The target is a peroxiredoxin from Gemmatimonadota, a member of an enzyme family that reduces peroxides.

Target sequence: MTASVAPSAIPAVGSAAPDFTLASTSGEKVTLSALRGRPVLLAFFPLAFTSTCTAELCAFSDDFDVFGERGVHVLPISVDAVPSLKAFKEHYAMKVELLSDFKREASRAYGVLHEERYHSLRAYFLVDAEGVVRWTHVETVPGQHRSNEEILAEVAKLG

Starting minibinder: QSFLEEFAPFAPPYVKEIGLELYEKVLREDLKEFFKEIPGIENKSEKEKRKLAKKFIKRQFGLNQ

Predicted structure:
């Protein structure tokens, strides 16, 4: 299907997380449904190299081992092309791999595409080991992002 | 008209942090990825490709206002 798929509502808690396959900074494609067996944090962010996005992703990188110990895949996603994401990751020496939603397919499927600016909102979806959405948050205040402490508290609720 | 002169008006604010050299390098690589997704790109003139590149840059960096 092409990028003309109509925008979706934000997936409800308890619903199946919309699947996707996205290119990543590792050089591998990531398919969400291939990650069953472990929780996944989808962290949509607007654009690489902006101040709030940098702070958020550096925090994920700083706690990379903490998320790993909890068994959680952290997948930051933006509409940037892979070369921009690689430059972003390299410039800040980030430990996390970044996913490119260049065609806006995942942003549309998750209802977080900002139609006017044509990038994603800042939003979080915690998907459990079975692919079910367990927690969602969409930032409505510019410059705000969830702390790792708050996110890890939601991860702890999975068991 | 040089690449930087043509596209400098669309440079995002973070170019001050990373510099024009890195920005140009990354933008050229991003454009290669963008062009791969355009049917028939190999048959388009350089003028048409530059017009598409400007649309990409404006959209990607929120300059469509």
């Amino acid at each position: 299907m092409t990028a003309s798929v109509a925008p979706s509502a934000i997936p409800a808690v308890g619903s199946a997380a919309p699947d996707f396959t996205l290119a990543s900074t590792s050089g591998e494609k990531v398919t969400l449904s291939a990650l069953r067996g472990r929780p996944v944090l989808l962290a949509f962010f607007p654009l690489a190299f902006t101040s709030t996005c940098t702070a958020e992703l550096c925090a994920f990188s700083d706690d990379f081992d903490v998320f790993g110990e909890r068994g959680v895949h952290v997948l930051p996603i933006s509409v940037d092309a892979v070369p921009s994401l690689k430059a972003f990751k390299e410039h800040y020496a980030m430990k996390v791999e970044l996913l490119s939603d260049f065609k806006r397919e995942a942003s549309r499927a998750y209802g977080v595409l900002h139609e006017e600016r044509y990038h994603s909102l800042r939003a979080y979806f915690l998907v459990d080991a079975e692919g079910v959405v367990r927690w969602t948050h969409v930032e409505t205040v510019p410059g705000q992002h969830r702390s790792n402490e708050e996110i890890l508290a939601e991860v702890a609720k999975l068991g | 008209q040089s690449f930087l002169e043509e596209f400098a008006p669309f440079a995002p604010p973070y170019v001050k942090e990373i510099g024009l050299e890195l920005y140009e390098k990354v933008l050229r690589e991003d454009l290669k990825e963008f062009f791969k997704e355009i049917p028939g790109i190999e048959n388009k003139s350089e003028k048409e490709k530059r017009k598409l590149a400007k649309k990409f840059i404006k959209r990607q960096f929120g300059l469509n206002q």

The site spans a helical surface, including the target's Pro83, Ser84 and His91, and loops bearing Phe49, Phe102 and Tyr118. Every structure and binding outcome here is computed, and none is measured. Mutations are always in the binder, and each variant is compared with the parent sequence, the best design so far.

Q: Binder Tyr14, in helix 2, rests against the target's Phe49. Does Tyr14 to Trp cost us any binding?

A: No, it gains predicted binding and is kept. Trp14 also lies against Phe49, and its larger ring probably buries more of that hydrophobic surface.

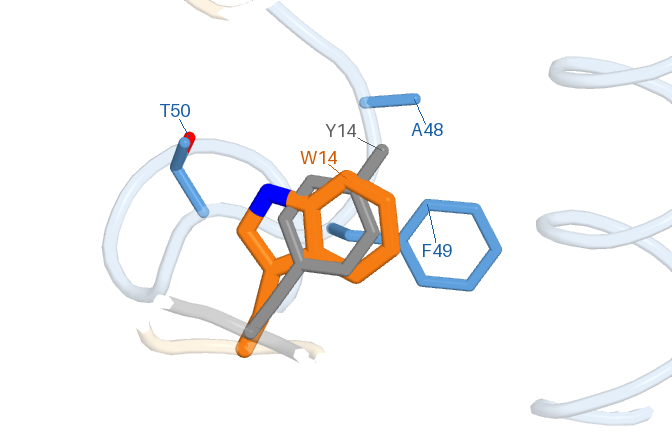
Tyr14 to Trp, with the old side chain gray, the new one orange, and target Ala48, Phe49 and Thr50 blue. In every panel, a dashed line is a polar contact in that particular model; a bond that most other predictions lack is treated as absent in the text.

Q: Tyr23 and Leu27, in helix 3, make no lasting contact with the target. What do Tyr23 to Trp and Leu27 to Ala together do to affinity?

A: They raise predicted affinity, and both are carried forward. Neither new residue reaches the target, so contacts offer no explanation. The pair may help the binder's own packing.

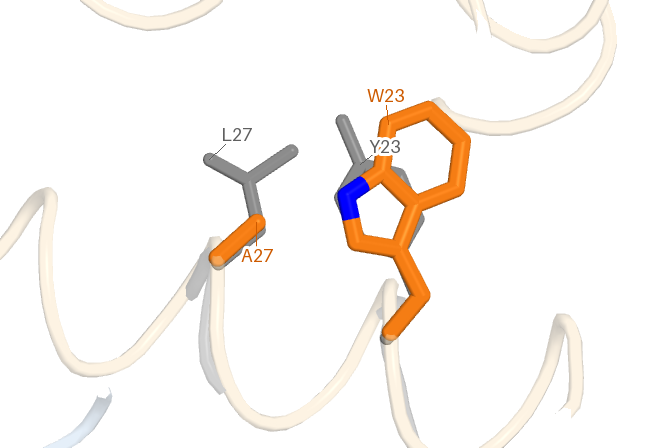
Tyr23 to Trp and Leu27 to Ala, with no target residue near enough to draw.

Q: Asn64, in helix 4, has no stable target partner. Will the target be bound less tightly after Asn64 to Tyr?

A: No, about equally tightly in the prediction, so the parent sequence stays. Tyr64 meets the target's Leu47 and Thr50 and hydrogen-bonds to the Ala48 backbone, without a clear benefit.

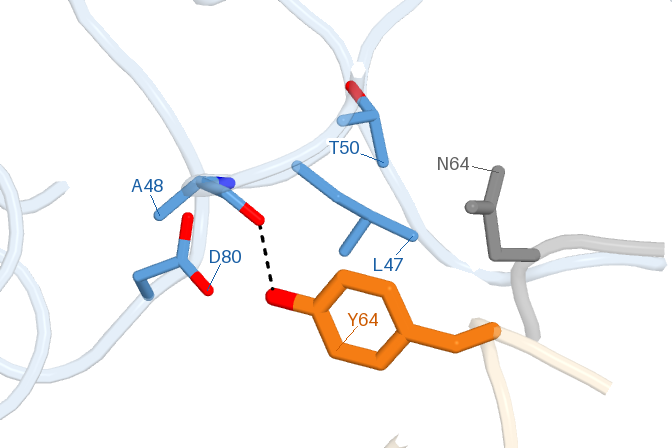
Asn64 to Tyr near target Leu47, Ala48, Thr50 and Asp80.

Q: Trp14 touches the target's Phe49 and Thr50, and Ile18 touches Phe49 and His91. Which binds more strongly, the parent sequence or a variant with Trp14 to Ile and Ile18 to Lys?

A: The parent, by a wide predicted margin. The variant cannot be placed reliably on the target. Removing a broad ring and adding a charge probably both disfavor the Phe49 patch, though their effects cannot be separated.

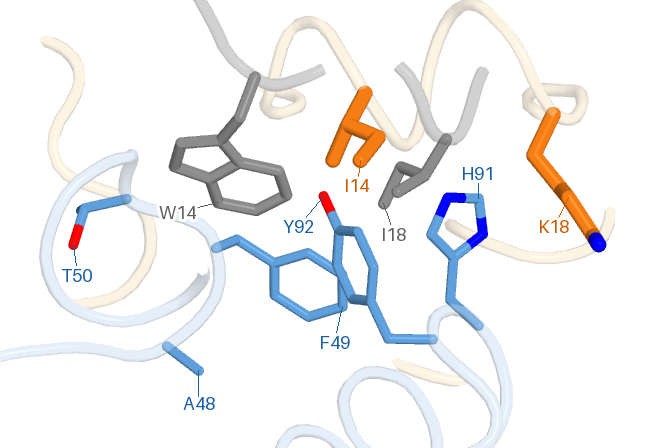
Trp14 to Ile and Ile18 to Lys near target Phe49, Thr50 and His91.

Q: Phe34, in helix 3, leans on the target's Phe102, while Leu63, in helix 4, grazes Arg117. Is there a price for Phe34 to Lys with Leu63 to Gln?

A: No, predicted binding holds, and the parent stays. Lys34 still touches Phe102, and Gln63 sits against Arg117 and hydrogen-bonds to its backbone. Binder Glu37 loses its salt bridge to target Lys103, so gains and losses may cancel.

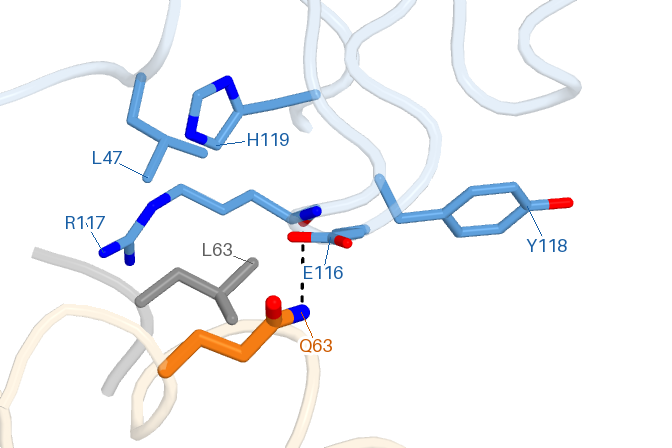
Leu63 to Gln near target Leu47, Arg117 and Tyr118.

Q: Neither Lys44, in a loop, nor Asn64 engages the target steadily. How does affinity respond to Lys44 to Tyr with Asn64 to Tyr?

A: Predicted affinity hardly moves, and neither is kept. Tyr44 finds no partner. Tyr64 settles against the target's Leu47, Ala48 and Thr50 with the same backbone hydrogen bond, again to no clear advantage.

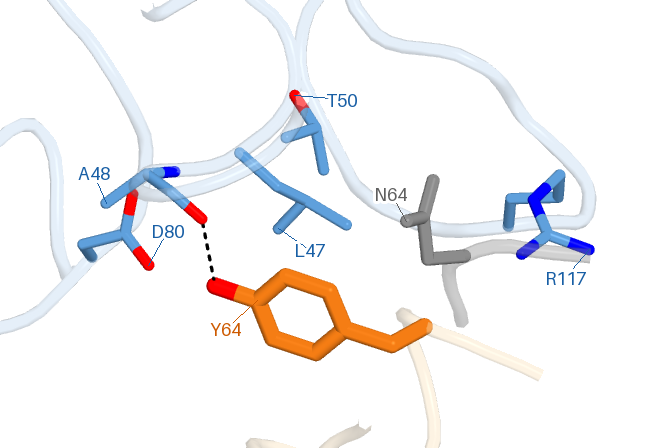
Asn64 to Tyr beside target Leu47, Ala48 and Thr50.

Q: Phe10, in a loop, and Val15, in helix 2, lack steady target contacts. In helix 3, Glu33 touches the target's Ala81 and Pro83, and Glu37 touches Phe102 and forms a salt bridge with Lys103. Is binding looser after Phe10 to Tyr, Val15 to Ala, Glu33 to Gln and Glu37 to Leu?

A: No, it is predicted to be tighter, and all four enter the parent sequence. Tyr10 and Ala15 stay off the interface, Gln33 touches Pro83, and Leu37 lies against Phe102 and Lys103. Hydrophobic packing may make up for the salt bridge, but no single mutation can be credited.

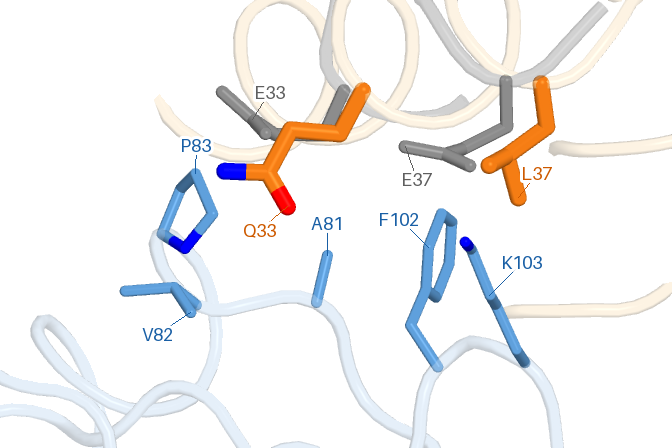
Glu33 to Gln and Glu37 to Leu near target Pro83, Phe102 and Lys103.

Q: Arg59, in helix 4, lies against the target's Tyr118. How does Arg59 to Tyr rank against the parent sequence?

A: They look equivalent in the prediction, so Arg59 remains. Tyr59 only brushes target Arg117 and Tyr118, while binder Gln33 shifts from Pro83 toward Val82 and Phe102. Position 59 probably contributes little.

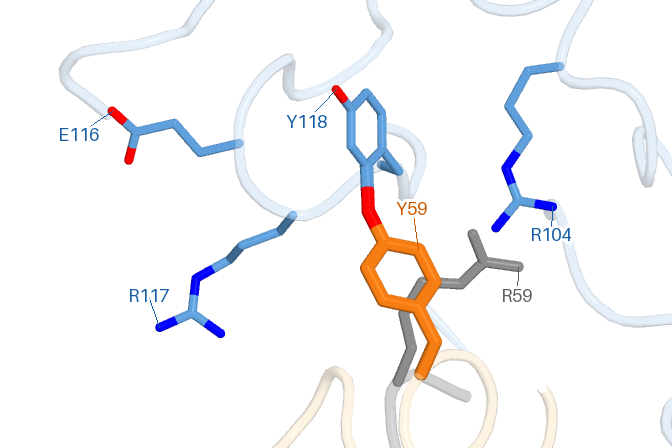
Arg59 to Tyr near target Arg104, Arg117 and Tyr118.

Q: Glu29, in helix 3, touches the target's Pro83. Does Glu29 to Asp give up any binding?

A: No, computed binding is about the same, and Glu29 stays. The shorter Asp retains both the negative charge and the Pro83 contact, which may be all that is needed.

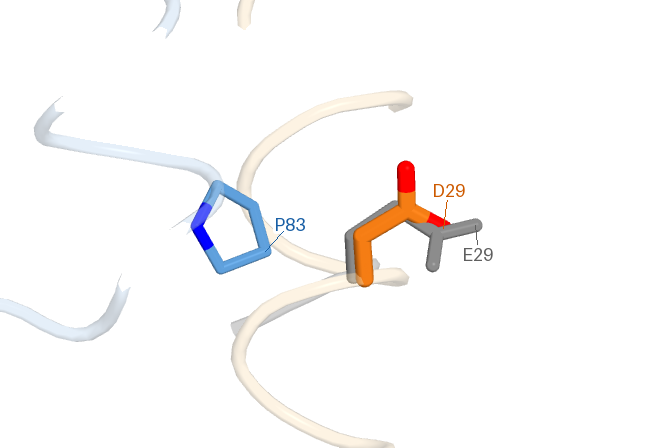
Glu29 to Asp beside target Pro83.

Q: Val26, in helix 3, sits against the target's Ser84 and Ala87. What does Val26 to Glu do to affinity?

A: It sharply reduces predicted affinity and is discarded. No dependable bound arrangement emerges. The likely problem is burying a carboxylate where nothing balances its charge.

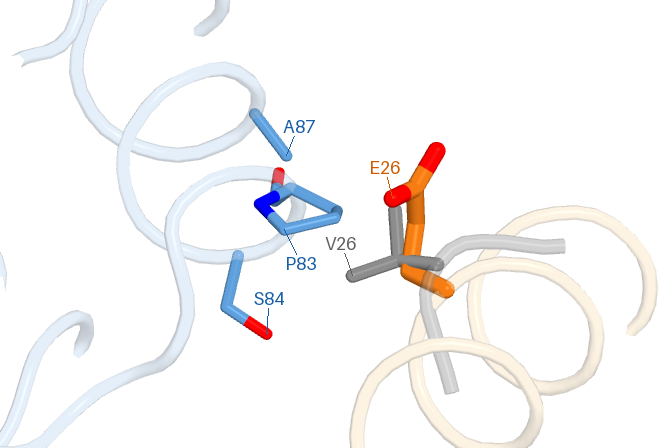
Val26 to Glu facing target Pro83, Ser84 and Ala87.

Q: Asn64 still has no steady target contact in the present parent sequence. Does Asn64 to Tyr loosen binding here?

A: No, predicted binding tightens, and Tyr64 is adopted. It covers the target's Leu47, Ala48 and Thr50 and hydrogen-bonds to the Ala48 backbone and Asp80. Binder Val26 and Asp30 also pick up contact with Pro83. Since this mutation was neutral earlier, its value seems to depend on the surrounding sequence.

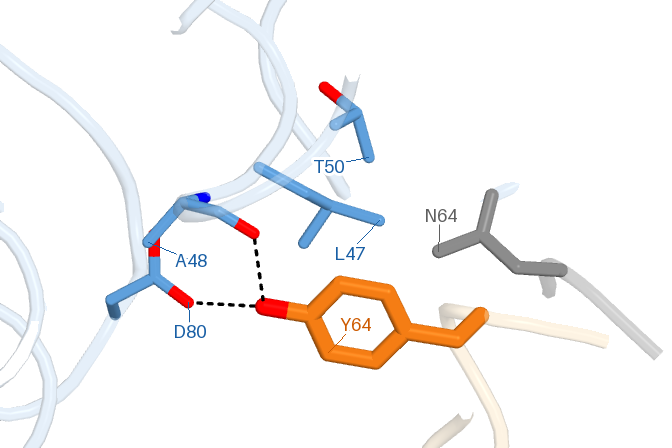
Asn64 to Tyr among target Leu47, Ala48, Thr50 and Asp80.

Q: Glu17, in helix 2, hydrogen-bonds to the target's His91 and Tyr92, while Gly62, in helix 4, has no regular partner. Which is stronger, the parent sequence or Glu17 to Leu with Gly62 to Lys?

A: The variant is predicted to be stronger and becomes the parent. Leu17 nestles against target Phe49 and His91, Lys62 skims Arg117, and binder Trp14 now reaches Ser84, although Tyr64 loses its bond to Asp80. Better hydrophobic cover of Phe49 could explain the gain, as could a steadier helix without glycine.

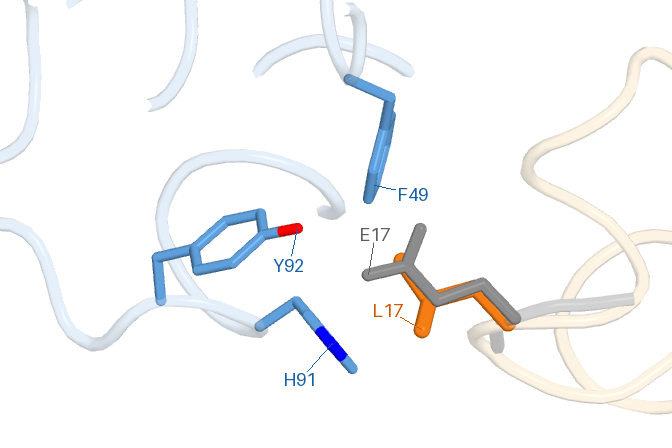
Glu17 to Leu near target Phe49, His91 and Tyr92.

Q: Asp30, in helix 3, touches the target's Ala81 and Pro83 and hydrogen-bonds to the side chain and backbone of Ser84. Gln33 touches Ala81 and Phe102 and bonds to the Val82 backbone. Do Asp30 to Ser and Gln33 to Ala cost any binding?

A: Yes, much of the predicted binding is lost, and the variant is dropped. Ser30 hardly reaches the target, Ala33 has no steady contact, and binder Phe34 leaves Phe102. The shorter side chains probably cannot span the gap, though the loss cannot be divided between them.

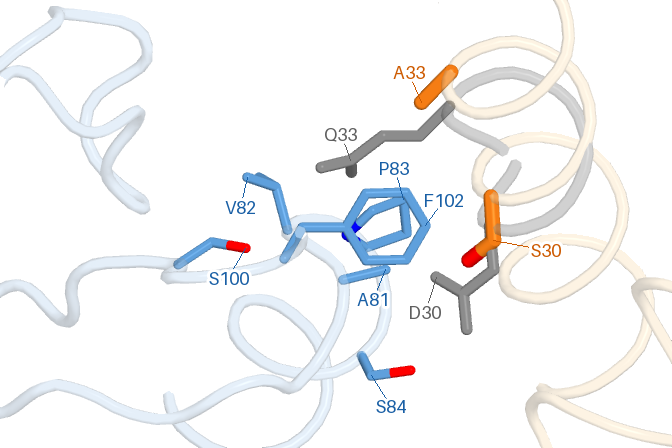
Asp30 to Ser and Gln33 to Ala near target Ala81, Val82, Ser84 and Phe102.

Q: With Gln33 contacting the target's Ala81, Val82 and Phe102, what does Gln33 to Glu alone do to affinity?

A: It leaves predicted affinity about level, and Gln33 stays. Glu33 trades those contacts for one with Pro83, suggesting that the Val82 hydrogen bond is dispensable.

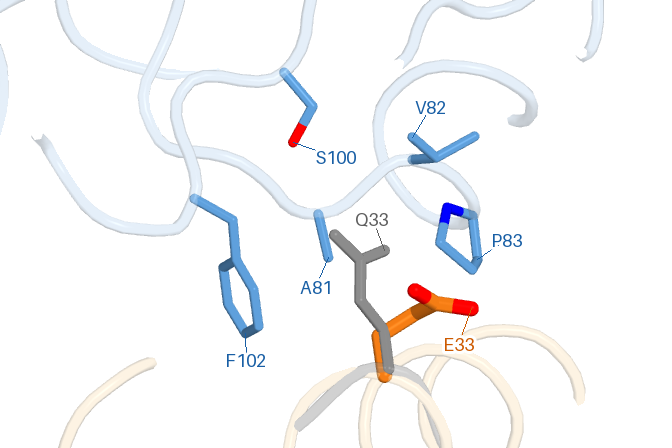
Gln33 to Glu near target Val82, Pro83 and Phe102.

Q: Glu29 still rests on the target's Pro83. Will the target be held less tightly after Glu29 to His?

A: Yes, far less tightly in the prediction, so Glu29 remains. His29 still touches Pro83, but binder Val26 loses target Ala87, and Tyr64 swaps its Ala48 hydrogen bond for one to Asp80. These shifts hardly explain so large a drop. Given that Asp was tolerated, the negative charge may matter.

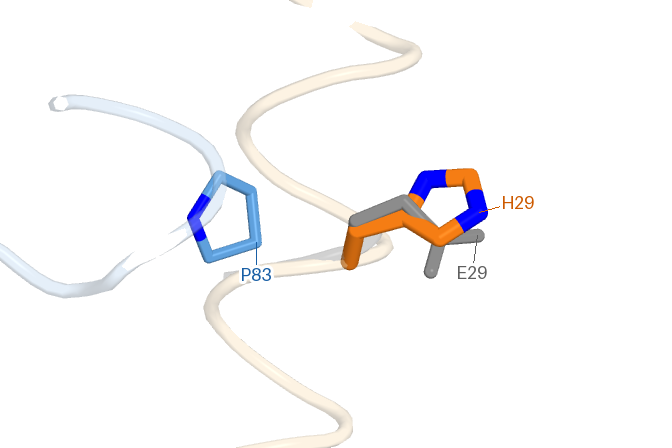
Glu29 to His beside target Pro83.

Q: Leu63 now lies against the target's Leu47 and Tyr118, and its backbone hydrogen-bonds to Arg117. How does Leu63 to Asp compare with the parent sequence?

A: The parent is predicted to bind more strongly and is retained. Asp63 touches target Arg117 and His119, giving up the hydrophobic contacts and the hydrogen bond. Neutral Gln was tolerated in an earlier pair, so a short, charged side chain may be the difficulty.

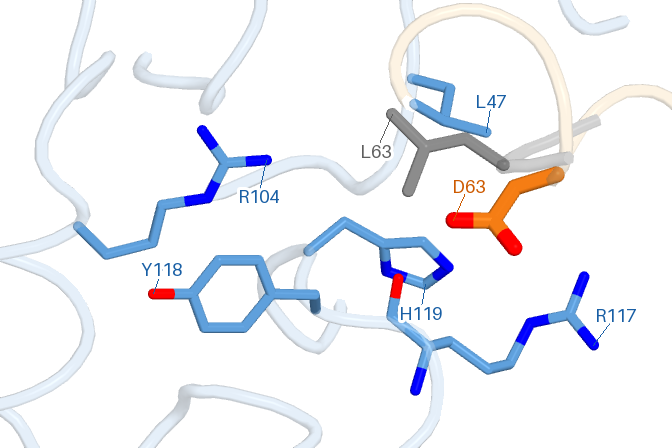
Leu63 to Asp near target Leu47, Arg117, Tyr118 and His119.

Q: Val26 fits against the target's Pro83, Ser84 and Ala87, and Asp30 hydrogen-bonds to Ser84. Is anything lost with Val26 to Leu and Asp30 to Ile?

A: Yes, predicted binding falls steeply, and neither is kept. Leu26 retains only Pro83. Ile30 touches target Ala81, Pro83 and Phe102, but its side chain cannot hydrogen-bond. Binder Ile18 also loses His91, so the added bulk may displace the binder.

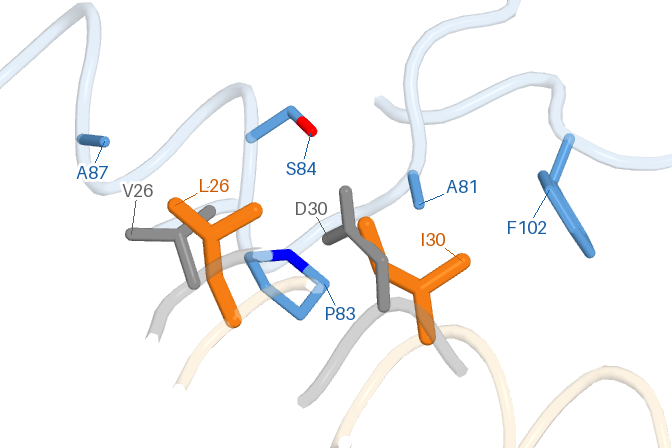
Val26 to Leu and Asp30 to Ile near target Pro83, Ser84, Ala87 and Phe102.

Q: Val26 has those same partners, and Gln65, at the binder's tip, just grazes target Arg117. What happens to affinity with Val26 to Glu and Gln65 to Trp?

A: Predicted affinity drops greatly, and the parent stays. The variant has no convincing placement on the target. Glu26 did this alone before, so it is the probable cause, and Trp65 does not rescue it.

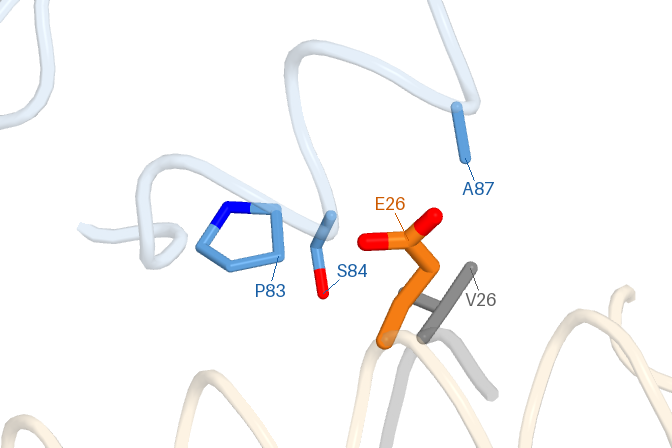
Val26 to Glu near target Pro83, Ser84 and Ala87.

Q: Asp30 touches the target's Ala81 and Pro83 and hydrogen-bonds to Ser84. Is binding weaker after Asp30 to Ile alone?

A: Yes, it is predicted to be weaker, and Asp30 stays. Ile30 keeps Ala81 and Pro83, but the hydrogen bonds vanish, and binder Val26 loses Ser84 and Ala87. Asp30 probably anchors this helix. The drop is smaller than with Leu26 included, suggesting that Leu26 added its own penalty.

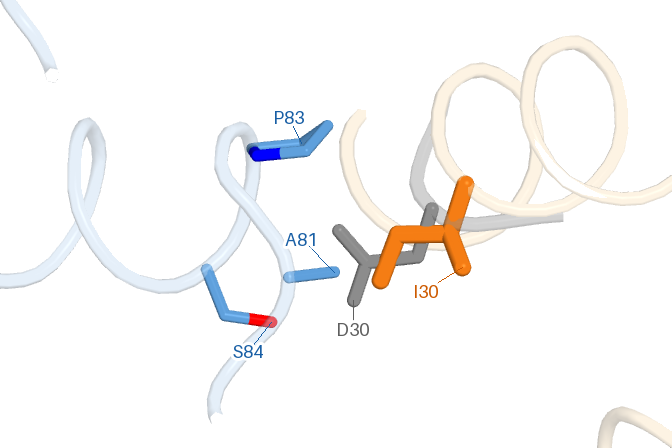
Asp30 to Ile near target Ala81, Pro83 and Ser84.

The best design overall is the parent sequence formed when Leu17 and Lys62 were added. It has a confidently modelled interface and is predicted to bind far better than the start.

Final sequence: QSFLEEFAPYAPPWAKLIGLELWEKVAREDLKQFFKLIPGIENKSEKEKRKLAKKFIKRQFKLYQ

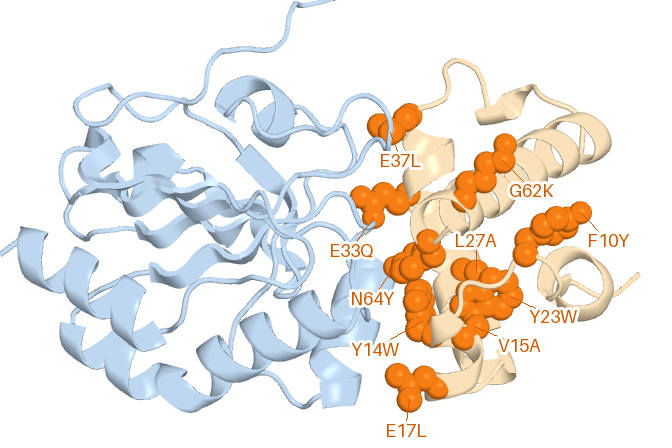
The final complex, with the target pale blue, the binder pale orange, and side chains that differ from the start as orange spheres.

The predictions favor hydrophobic cover for the target's Phe49 and His91, supplied by a large aromatic at binder position 14 with Leu17 and Ile18. Against the target's Pro83, Ser84 and Ala87, they favor a compact Val26, an acidic residue at 29, and Asp30 to hydrogen-bond with Ser84. Binder Phe34, Leu37 and Phe56 surround target Phe102, while Leu63 and Tyr64 cover the Leu47 region, the tyrosine helping only in a later background. Position 33 accepts Gln or Glu, and position 59 Arg or Tyr.

The predictions disfavor charge, and probably extra bulk, at binder position 26, along with His at 29 and Asp at 63. They also argue against removing the Asp30 carboxylate, or shrinking Trp14 while putting a charge at 18.